# Design review: an antibody Fv against a DUF3024 protein

The target is a DUF3024 domain-containing protein from Spirochaetota.

Target sequence: MAFTENERKNVTNLMNVFIDTRRPPESVRDRVDLGYRIERQSIIIYELRRSFRGNEMEEIPVAKTTYIQKDKKWKIYWMRADLKWHSYYPEPEVTDIEKFITIVDEDLDGCFWG

Starting heavy chain (HC) and light chain (LC), each numbered sequentially: VH: EVQLVESGGGLVQPGKSLKLSCEASGFTFSNYEMHWVRQAPGRGLESVAYISPSGGNTKYADAVKGRFTVSRDNAKNLLFLQMNILKSEDTAMYYCARLTRFGSYWGQGTMVTVSS VL: DIQMTQSPSSLPASLGDRVTINCQASQDVSSYLNWYQQKPGKAPKLLIYYADLLEDGVPSRFSGSGSGRDSSFTISSLESEDIGSYYCQQSRTSRVTFGPGTKLEIK

Here is the predicted structure of the unmutated complex.
């Protein structure tokens, strides 16, 4: 299942603003950057880092949210050391994507950035 | 260019109130979280308040919880700090700041002196 | 809140010295760690962000390193204009916190 055209447009607008306002300066984006992608009804936020060997940019997962159309809610996930997505236990669901963005921004439990 | 200009500081008596303002320009203010940071004379930097881009979420230093309120007017590009029940330990330079994970911008500060 | 400490609190140094300031966080901040210089009566000036990235216009004698809970800041050869206070700051969480500062002085 995937976002409708209107849903995808709204998500894209929101996520473009999120990334554009939080990206590092253009002069260092070959070393570190931020991005997102949409997969079906999921949004994945990631950091891009130059690998230890310096030849490639690696994608480091930050956060994931999945829209559950039945419930009109967004499930929140974080990447743990086992390299698997785990439910964000303190607040596993939110009613709107702006709350997801706020939770990721604030990172009160140290789950997302890093 | 990004500019942040604080105003509203001054000399006040303990127990009184003061409201600080910060005028932002050179960026889309409503897209950024904003901060108040203070520094007592001869002391270090202390984060006082955080406010989300929409103004829907706020966080405070323990020392000011229940006395200070951060707010914003995104239509006017203004950030505010309402300071109630002021104490002598609130004496400090107060900075308006835009702090992100990859950068910072600071105003020049406005001085608040709480003294009898 | 993430507690930040710095060492030393005061650092007398001579021109041309290599100067190192250390910062510790009470929990992992990854690379989200900044370094500021502050002159008396002025706002803090960002020098280093993301642990080791130099802010535009900052001289290359300044550098940062580290991640997780431990970070350091180095001036490779001290100049007279470098006198001032230095602060680390974690930027991982929106409720940012600062180290207590290091006063760098000519001895």
């Amino acid at each position: 299942m995937a976002f409708t055209e209107n849903e995808r447009k709204n998500v894209t607008n929101l996520m473009n603003v999120f990334i554009d306002t939080r990206r590092p300066p253009e002069s260092v984006r070959d070393r570190v950057d931020l991005g997102y992608r949409i997969e079906r009804q999921s949004i994945i936020i990631y950091e891009l880092r130059r690998s230890f060997r310096g030849n490639e940019m690696e994608e480091i997962p930050v956060a994931k949210t999945t829209y559950i159309q039945k419930d009109k809610k967004w499930k929140i996930y974080w990447m743990r050391a086992d390299l698997k997505w785990h439910s964000y236990y303190p607040e596993p669901e939110v009613t709107d994507i702006e709350k997801f963005i706020t939770i990721v921004d604030e990172d009160l439990d140290g789950c997302f950035w890093g | 260019e990004v500019q942040l200009v604080e105003s509203g500081g001054g000399l006040v008596q303990p127990g009184k109130s003061l409201k600080l303002s910060c005028e932002a320009s050179g960026f889309t203010f409503s897209n950024y979280e904003m901060h108040w940071v203070r520094q007592a004379p001869g002391r270090g930097l202390e984060s006082v308040a955080y406010i989300s881009p929409s103004g829907g979420n706020t966080k405070y230093a323990d020392a000011v919880k229940g006395r200070f309120t951060v707010s914003r007017d995104n239509a006017k590009n203004l950030l505010f700090l309402q300071m109630n029940i002021l104490k002598s330990e609130d004496t400090a330079m107060y900075y308006c700041a835009r702090l992100t994970r990859f950068g910072s911008y600071w105003g020049q500060g406005t001085m608040v002196t709480v003294s009898s | 809140d993430i507690q930040m400490t710095q060492s030393p609190s005061s650092l007398p140094a001579s021109l041309g010295d290599r100067v190192t300031i250390n910062c510790q966080a009470s929990q992992d901040v990854s690379s989200y760690l900044n370094w500021y210089q502050q002159k008396p009566g002025k706002a803090p000036k960002l020098l280093i962000y993301y642990a080791d990235l130099l802010e535009d216009g900052v001289p290359s004698r300044f550098s940062g390193s580290g991640s997780g809970r431990d970070s350091s800041f180095t001036i490779s050869s001290l100049e007279s204009e470098d006198i001032g206070s230095y602060y680390c700051q974690q930027s991982r969480t929106s409720r940012v916190t600062f180290g207590p500062g290091t006063k760098l002085e000519i001895k």

All structures and binding effects described here are computed predictions, not measurements.

## HC serine 52 to asparagine

HC Asn52 versus the baseline, which is the starting design: predicted binding is about equivalent. The serine, in CDR-H2, has no steady target contact, and the longer amide only grazes target Thr102 and Glu106. That extra reach appears to add little, and the serine stays.

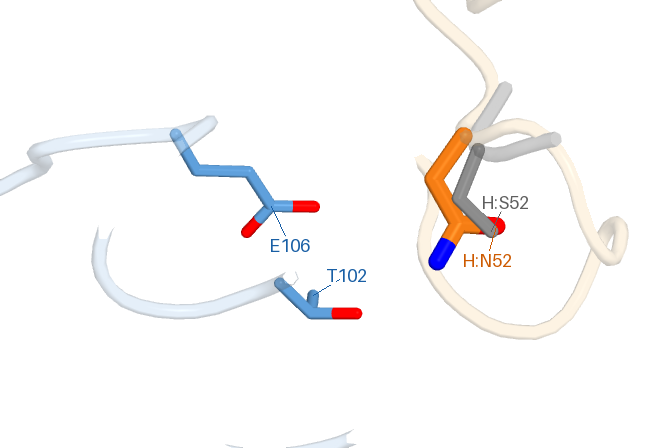
HC serine 52 (gray) to asparagine (orange), with target Thr102 and Glu106 in blue. In every panel, a dashed line is a polar contact in that particular model; only those that persist from model to model count as bonds in the text.

## LC tyrosine 50 to isoleucine

In the prediction, LC Ile50 seems to hurt binding badly. The CDR-L2 tyrosine rests against target Val32 and Glu47 and hydrogen-bonds to that glutamate. Isoleucine keeps only the Val32 contact, and the pose shifts, with target Glu106 passing from HC Tyr50 to HC Ser52 and Ser54. The site probably needs a ring and a hydroxyl together, so the tyrosine remains.

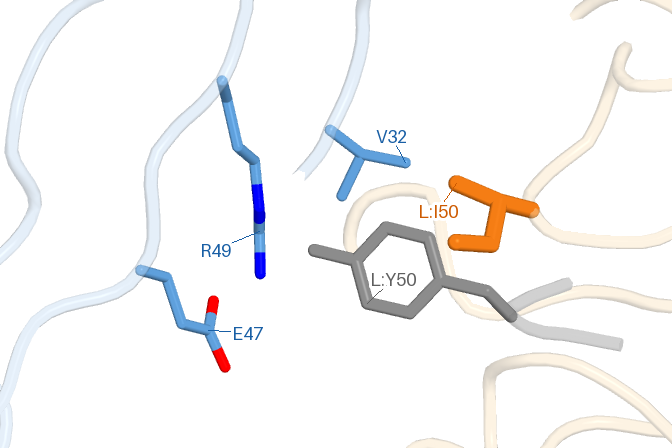
LC tyrosine 50 to isoleucine, with target Val32, Glu47 and Arg49.

## LC tyrosine 32 to leucine

Incorporating LC Leu32 is expected to reduce affinity sharply. This CDR-L1 tyrosine also hydrogen-bonds to target Glu47, and it lies against target Trp113. Leucine touches target Gly114 instead, and the salt bridge from LC Arg92 to target Asp107 disappears. An aliphatic side chain seems a poor match for an acid beside an aromatic ring, and the baseline stands.

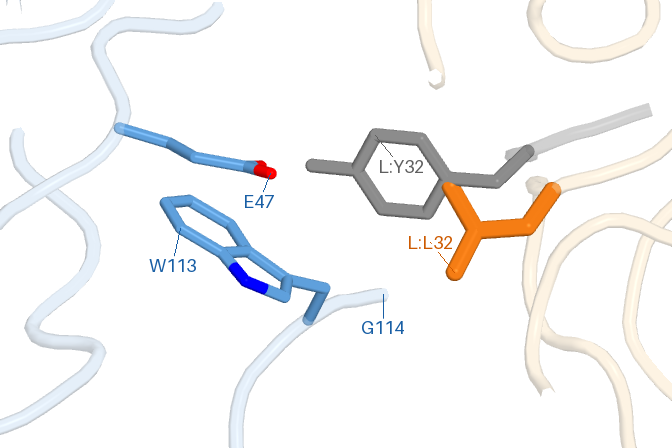
LC tyrosine 32 to leucine, with target Glu47, Trp113 and Gly114.

## LC tyrosine 32 to leucine and LC leucine 53 to glutamate

What this pair does to predicted binding is reduce it greatly. In the baseline, LC Tyr32 engages target Glu47 and Trp113, while LC Leu53 in CDR-L2 covers target Val28 and Arg31. The variant yields no reliable pose and is dropped. Because LC Leu32 is already damaging alone, the glutamate's own effect is unknown.

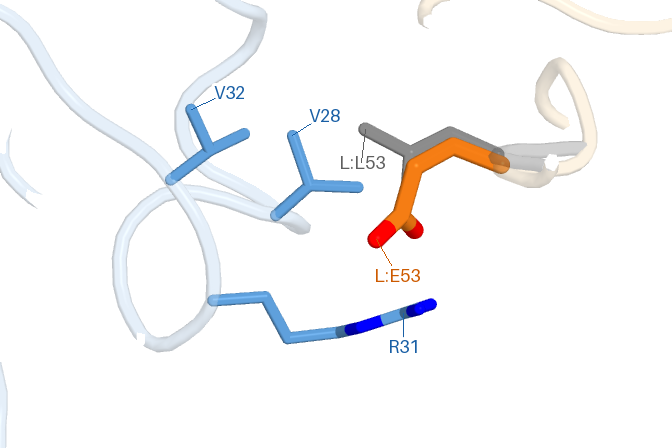
LC leucine 53 to glutamate, laid onto the baseline pose, with target Val28, Arg31 and Val32.

## HC tyrosine 32 to proline

The HC Pro32 variant shows greatly reduced binding in the model. The CDR-H1 tyrosine leans on target Thr21, whereas proline finds no lasting partner. HC Tyr50 also lets go of target Glu106, and LC Ser94 loses its backbone bond to that residue. Proline's constrained backbone may compound the loss of the aromatic ring. The tyrosine is kept.

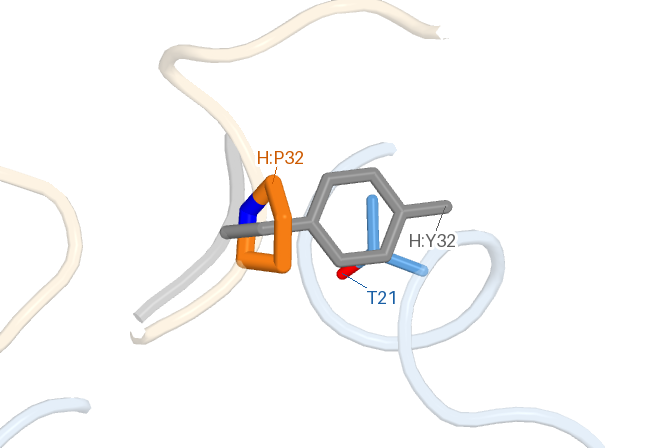
HC tyrosine 32 to proline, with target Thr21.

## LC leucine 53 to glycine

LC Gly53 versus the baseline: much weaker predicted binding. Leucine's packing against target Val28 and Arg31 dwindles to a faint touch. The pose shifts, HC Ser52 and Ser54 replace HC Tyr50 at target Glu106, and HC Arg101 loses its bond to the target Asp105 backbone. The leucine's bulk probably helps seat the Fv, and it stays.

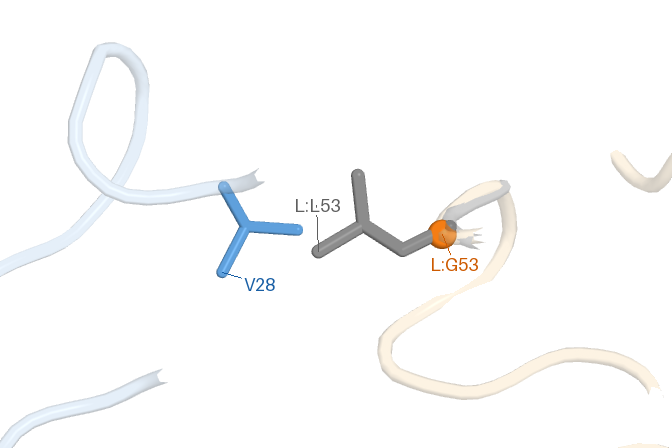
LC leucine 53 to glycine, with the old binder laid onto the new pose beside target Val28.

## LC serine 30 to methionine

As modelled, LC Met30 seems to hurt binding severely. The CDR-L1 serine only brushes target Trp113 and Gly114, and methionine holds no steady contact. Elsewhere, HC Tyr50 leaves target Glu106 and LC Arg92 loses its salt bridge to target Asp107. The local contacts do not explain so large a drop. The baseline is unchanged.

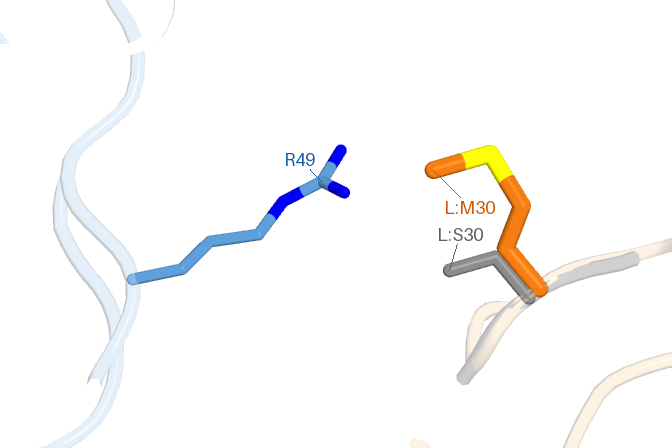
LC serine 30 to methionine, with the old binder laid onto the new pose beside target Arg49.

## HC phenylalanine 102 to tyrosine and LC leucine 53 to tyrosine

Incorporating these tyrosines is predicted to cut affinity steeply. HC Phe102 in CDR-H3 sits against target Pro24, Val32 and Leu34, while its replacement meets target Pro24 and Pro25 in a shifted pose. LC Tyr53 keeps the leucine's partners and adds a hydrogen bond to target Asp30. The nonpolar patch may resist a hydroxyl at HC 102, but neither substitution is isolated, and neither is kept.

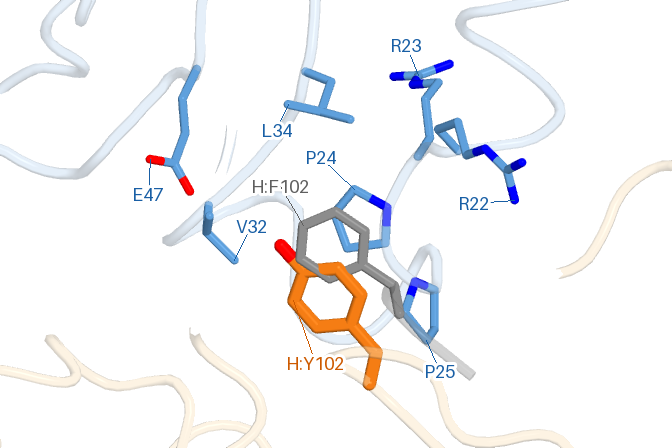
HC phenylalanine 102 to tyrosine, with target Pro24, Pro25, Val32 and Leu34.

## HC arginine 101 to lysine and LC serine 94 to leucine

What this variant does to computed binding is reduce it. HC Lys101 in CDR-H3 still lies against target Trp113 but lacks arginine's bond to the target Asp105 backbone. LC Leu94 in CDR-L3 touches target Asp105 and Glu106 without serine's hydrogen bonds to their backbone. Lost polar anchoring at either site could be responsible, and the pair is set aside.

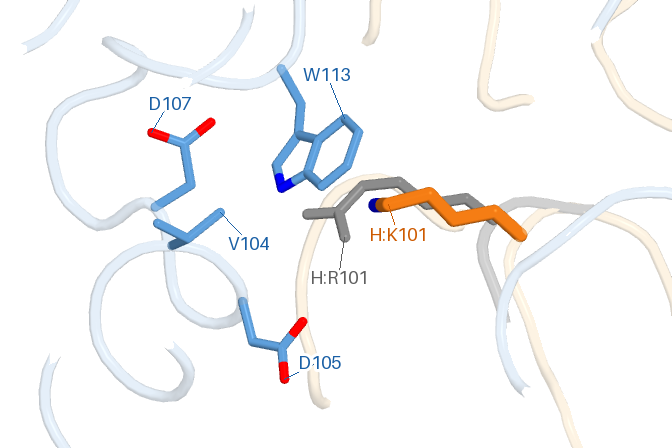
HC arginine 101 to lysine, with target Val104, Asp105, Asp107 and Trp113.

## HC tyrosine 32 to tryptophan and HC phenylalanine 102 to valine

This variant shows far poorer predicted binding. It enlarges the ring that meets target Thr21 and removes the one covering target Pro24, Val32 and Leu34. Valine may be too short for that patch, but with no dependable pose and two simultaneous substitutions, the cause stays open. Both original residues remain.

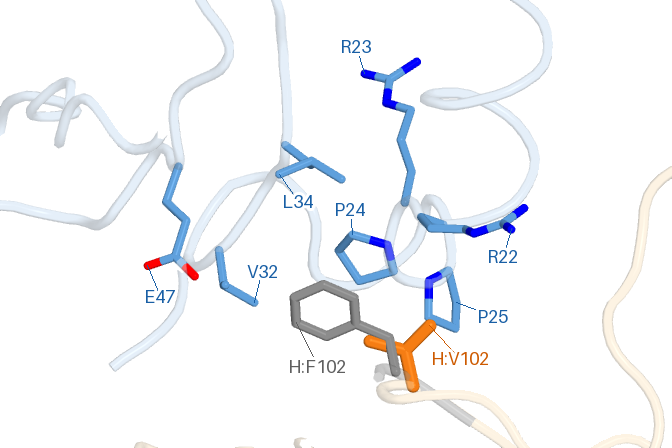
HC phenylalanine 102 to valine, with target Pro24, Val32 and Leu34.

## LC leucine 53 to phenylalanine

LC Phe53 versus the baseline: weaker predicted binding. The ring keeps leucine's contacts with target Val28 and Arg31 and also reaches target Val32. However, target Glu106 loses HC Tyr50 and its backbone bond with LC Ser94. Together with the glycine result, this suggests that a medium-sized side chain fits best, and leucine is retained.

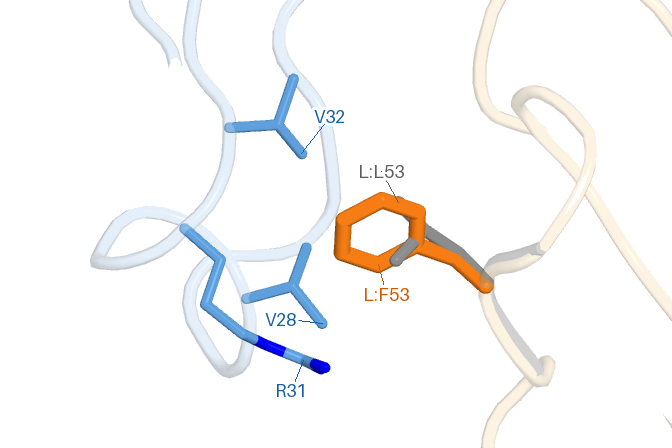
LC leucine 53 to phenylalanine, with target Val28, Arg31 and Val32.

## LC serine 91 to valine and LC arginine 92 to lysine

In the prediction, this CDR-L3 pair seems to help binding. Neither serine nor valine at LC 91 contacts the target steadily. LC Lys92 preserves the salt bridge to target Asp107, the packing on target Gly110 and the bond to the target Trp113 backbone. It gives up arginine's bond to the target Gly110 backbone and its packing against the tryptophan.

These contacts do not explain the gain. Valine might steady the loop, or lysine might fit more easily, but the effects cannot be separated. Both enter the baseline.

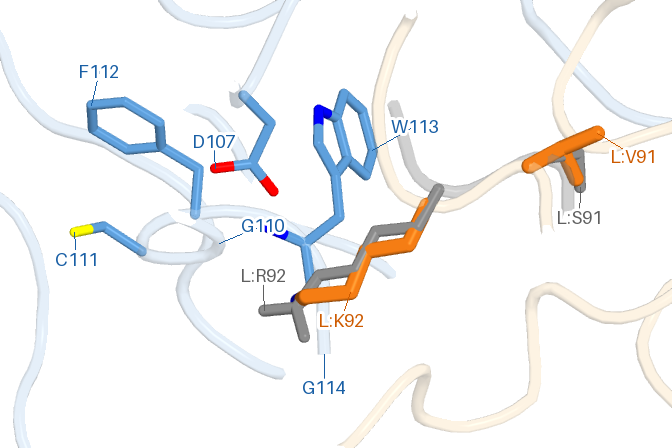
LC serine 91 to valine and arginine 92 to lysine, with target Asp107, Gly110 and Trp113.

## HC arginine 101 to tryptophan and LC serine 30 to tyrosine

Incorporating these aromatics is expected to lower affinity drastically. HC Arg101 bonds to the target Asp105 backbone and rests on target Trp113, while LC Ser30 now bonds to target Arg49 and touches target Gly114. No trustworthy pose emerges for the variant. Crowding at either site, or the lost positive charge, could contribute. Neither substitution is adopted.

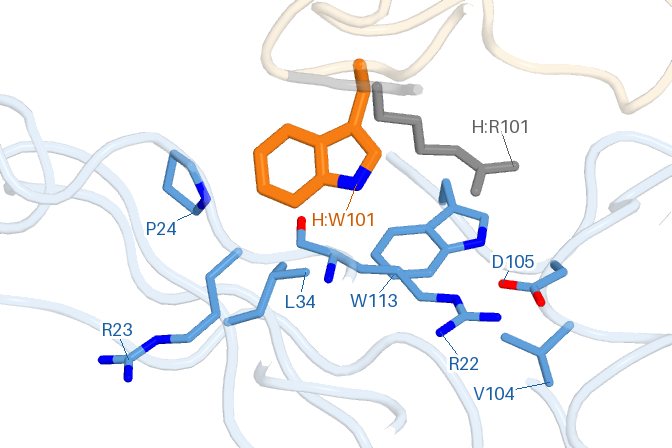
HC arginine 101 to tryptophan, laid onto the baseline pose, with target Val104, Asp105 and Trp113.

## LC aspartate 56 to asparagine

What LC Asn56 does to predicted binding is essentially nothing. The CDR-L2 aspartate only skims target Ser27, and asparagine has no stable contact. Charge appears to matter little at this edge of the interface, so the aspartate stays.

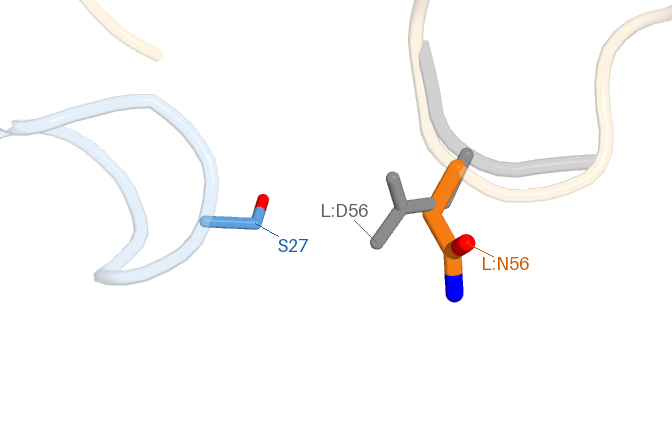
LC aspartate 56 to asparagine, with target Ser27.

## HC phenylalanine 102 to glutamine and LC tyrosine 50 to methionine

This variant shows a large loss of modelled binding. In the baseline, HC Phe102 covers target Arg23, Pro24, Val32 and Leu34, and LC Tyr50 packs against target Val32 and Glu47 while bonding to target Glu47 and Arg49. The variant cannot be placed with confidence. Flexible chains probably replace these rings poorly, though each one's share is unknown. The baseline holds.

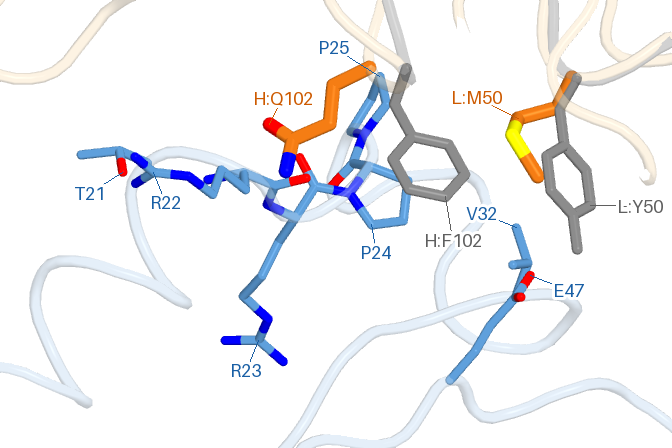
HC phenylalanine 102 to glutamine and LC tyrosine 50 to methionine, laid onto the baseline pose, with target Pro24, Val32 and Glu47.

## LC serine 94 to aspartate

LC Asp94 versus the baseline: far weaker predicted binding. Aspartate keeps serine's packing and backbone bond with target Glu106, but loses the bond to the target Asp105 backbone and brings a negative charge close to the glutamate. That mismatch seems to outweigh gains elsewhere, including a salt bridge from HC Arg101 to target Asp105. Serine stays.

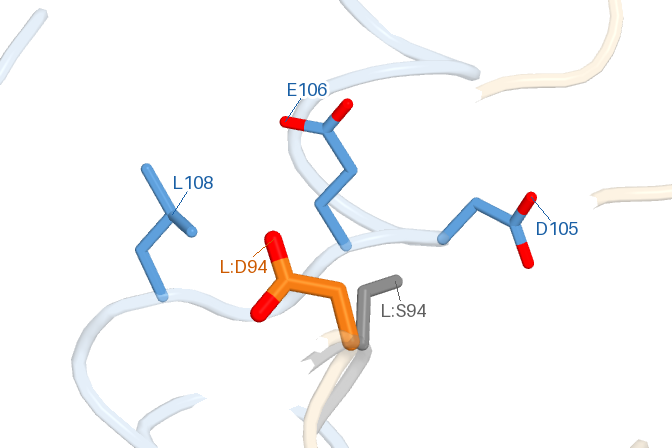
LC serine 94 to aspartate, with target Asp105, Glu106 and Leu108.

## LC serine 94 to leucine

Modelled alone, LC Leu94 seems to hurt binding greatly. It still touches target Glu106 but makes none of serine's hydrogen bonds. HC Tyr50 also loses target Glu106, and HC Lys59 loses target Leu108. Since neutral leucine fares poorly along with aspartate, the position probably needs a small polar residue, and serine again remains.

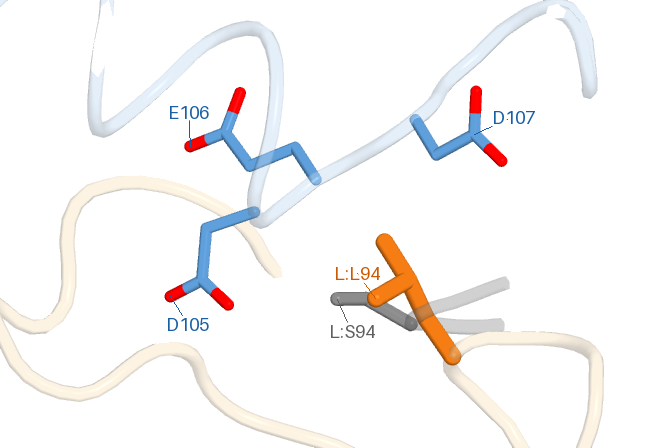
LC serine 94 to leucine, with target Asp105, Glu106 and Asp107.

## HC glutamate 33 to asparagine

Incorporating HC Asn33 is predicted to boost affinity. The CDR-H1 glutamate sits close to target Asp105, a like charge, whereas the neutral amide hydrogen-bonds to it. HC Asn31 gains contacts with target Val17 and Arg22, and HC Asn57 with target Glu106. Turning repulsion into a hydrogen bond apparently outweighs the loss of the LC Asp52 salt bridge to target Arg31 and the LC Ser94 bond to the target Asp105 backbone. The substitution is carried forward.

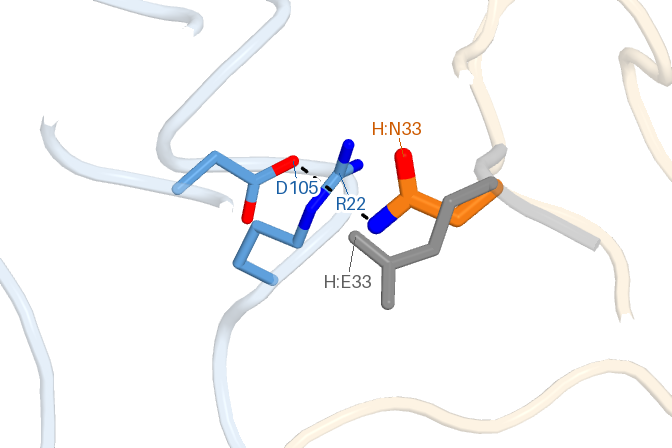
HC glutamate 33 to asparagine, with target Arg22 and Asp105.

## The resulting design

The best design combines HC glutamate 33 to asparagine, LC serine 91 to valine and LC arginine 92 to lysine. Its predicted binding is far better than that of the starting design, and its interface is modelled with confidence.

Final sequences: VH: EVQLVESGGGLVQPGKSLKLSCEASGFTFSNYNMHWVRQAPGRGLESVAYISPSGGNTKYADAVKGRFTVSRDNAKNLLFLQMNILKSEDTAMYYCARLTRFGSYWGQGTMVTVSS VL: DIQMTQSPSSLPASLGDRVTINCQASQDVSSYLNWYQQKPGKAPKLLIYYADLLEDGVPSRFSGSGSGRDSSFTISSLESEDIGSYYCQQVKTSRVTFGPGTKLEIK

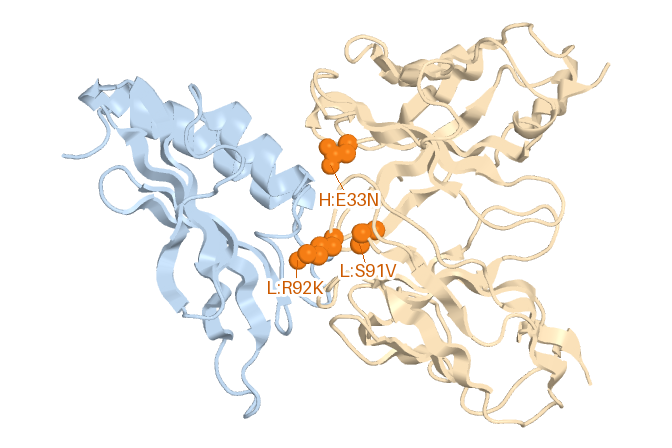
The final complex, with the target in pale blue, the binder in pale orange and the substituted side chains as orange spheres.

## What this target wants from a binder

The predictions favor an aromatic core. HC Phe102 covers the nonpolar patch of target Pro24, Val32 and Leu34, although it is only ever changed alongside another residue. Single substitutions support LC Tyr32 and Tyr50, which combine ring packing with hydrogen bonds to target Glu47. They also support HC Tyr32 against target Thr21 and a medium-sized leucine at LC 53 against target Val28.

Along the acidic stretch from target Asp105 to Asp107, the models favor neutral hydrogen-bonding or positive side chains: HC Asn33, HC Tyr50, HC Arg101 and a small serine at LC 94. Many variants with weaker predicted binding lose the contact between HC Tyr50 and target Glu106, so it is worth checking after any substitution. LC Val91 and Lys92 are favored as a pair. In the final model the lysine holds the backbone of target Gly110 and Trp113, without its earlier salt bridge.

The predictions argue against acids at HC 33 or LC 94, leucine at LC 94, aliphatic replacements for LC Tyr32 and Tyr50, proline at HC 32, methionine at LC 30, and either glycine or phenylalanine at LC 53.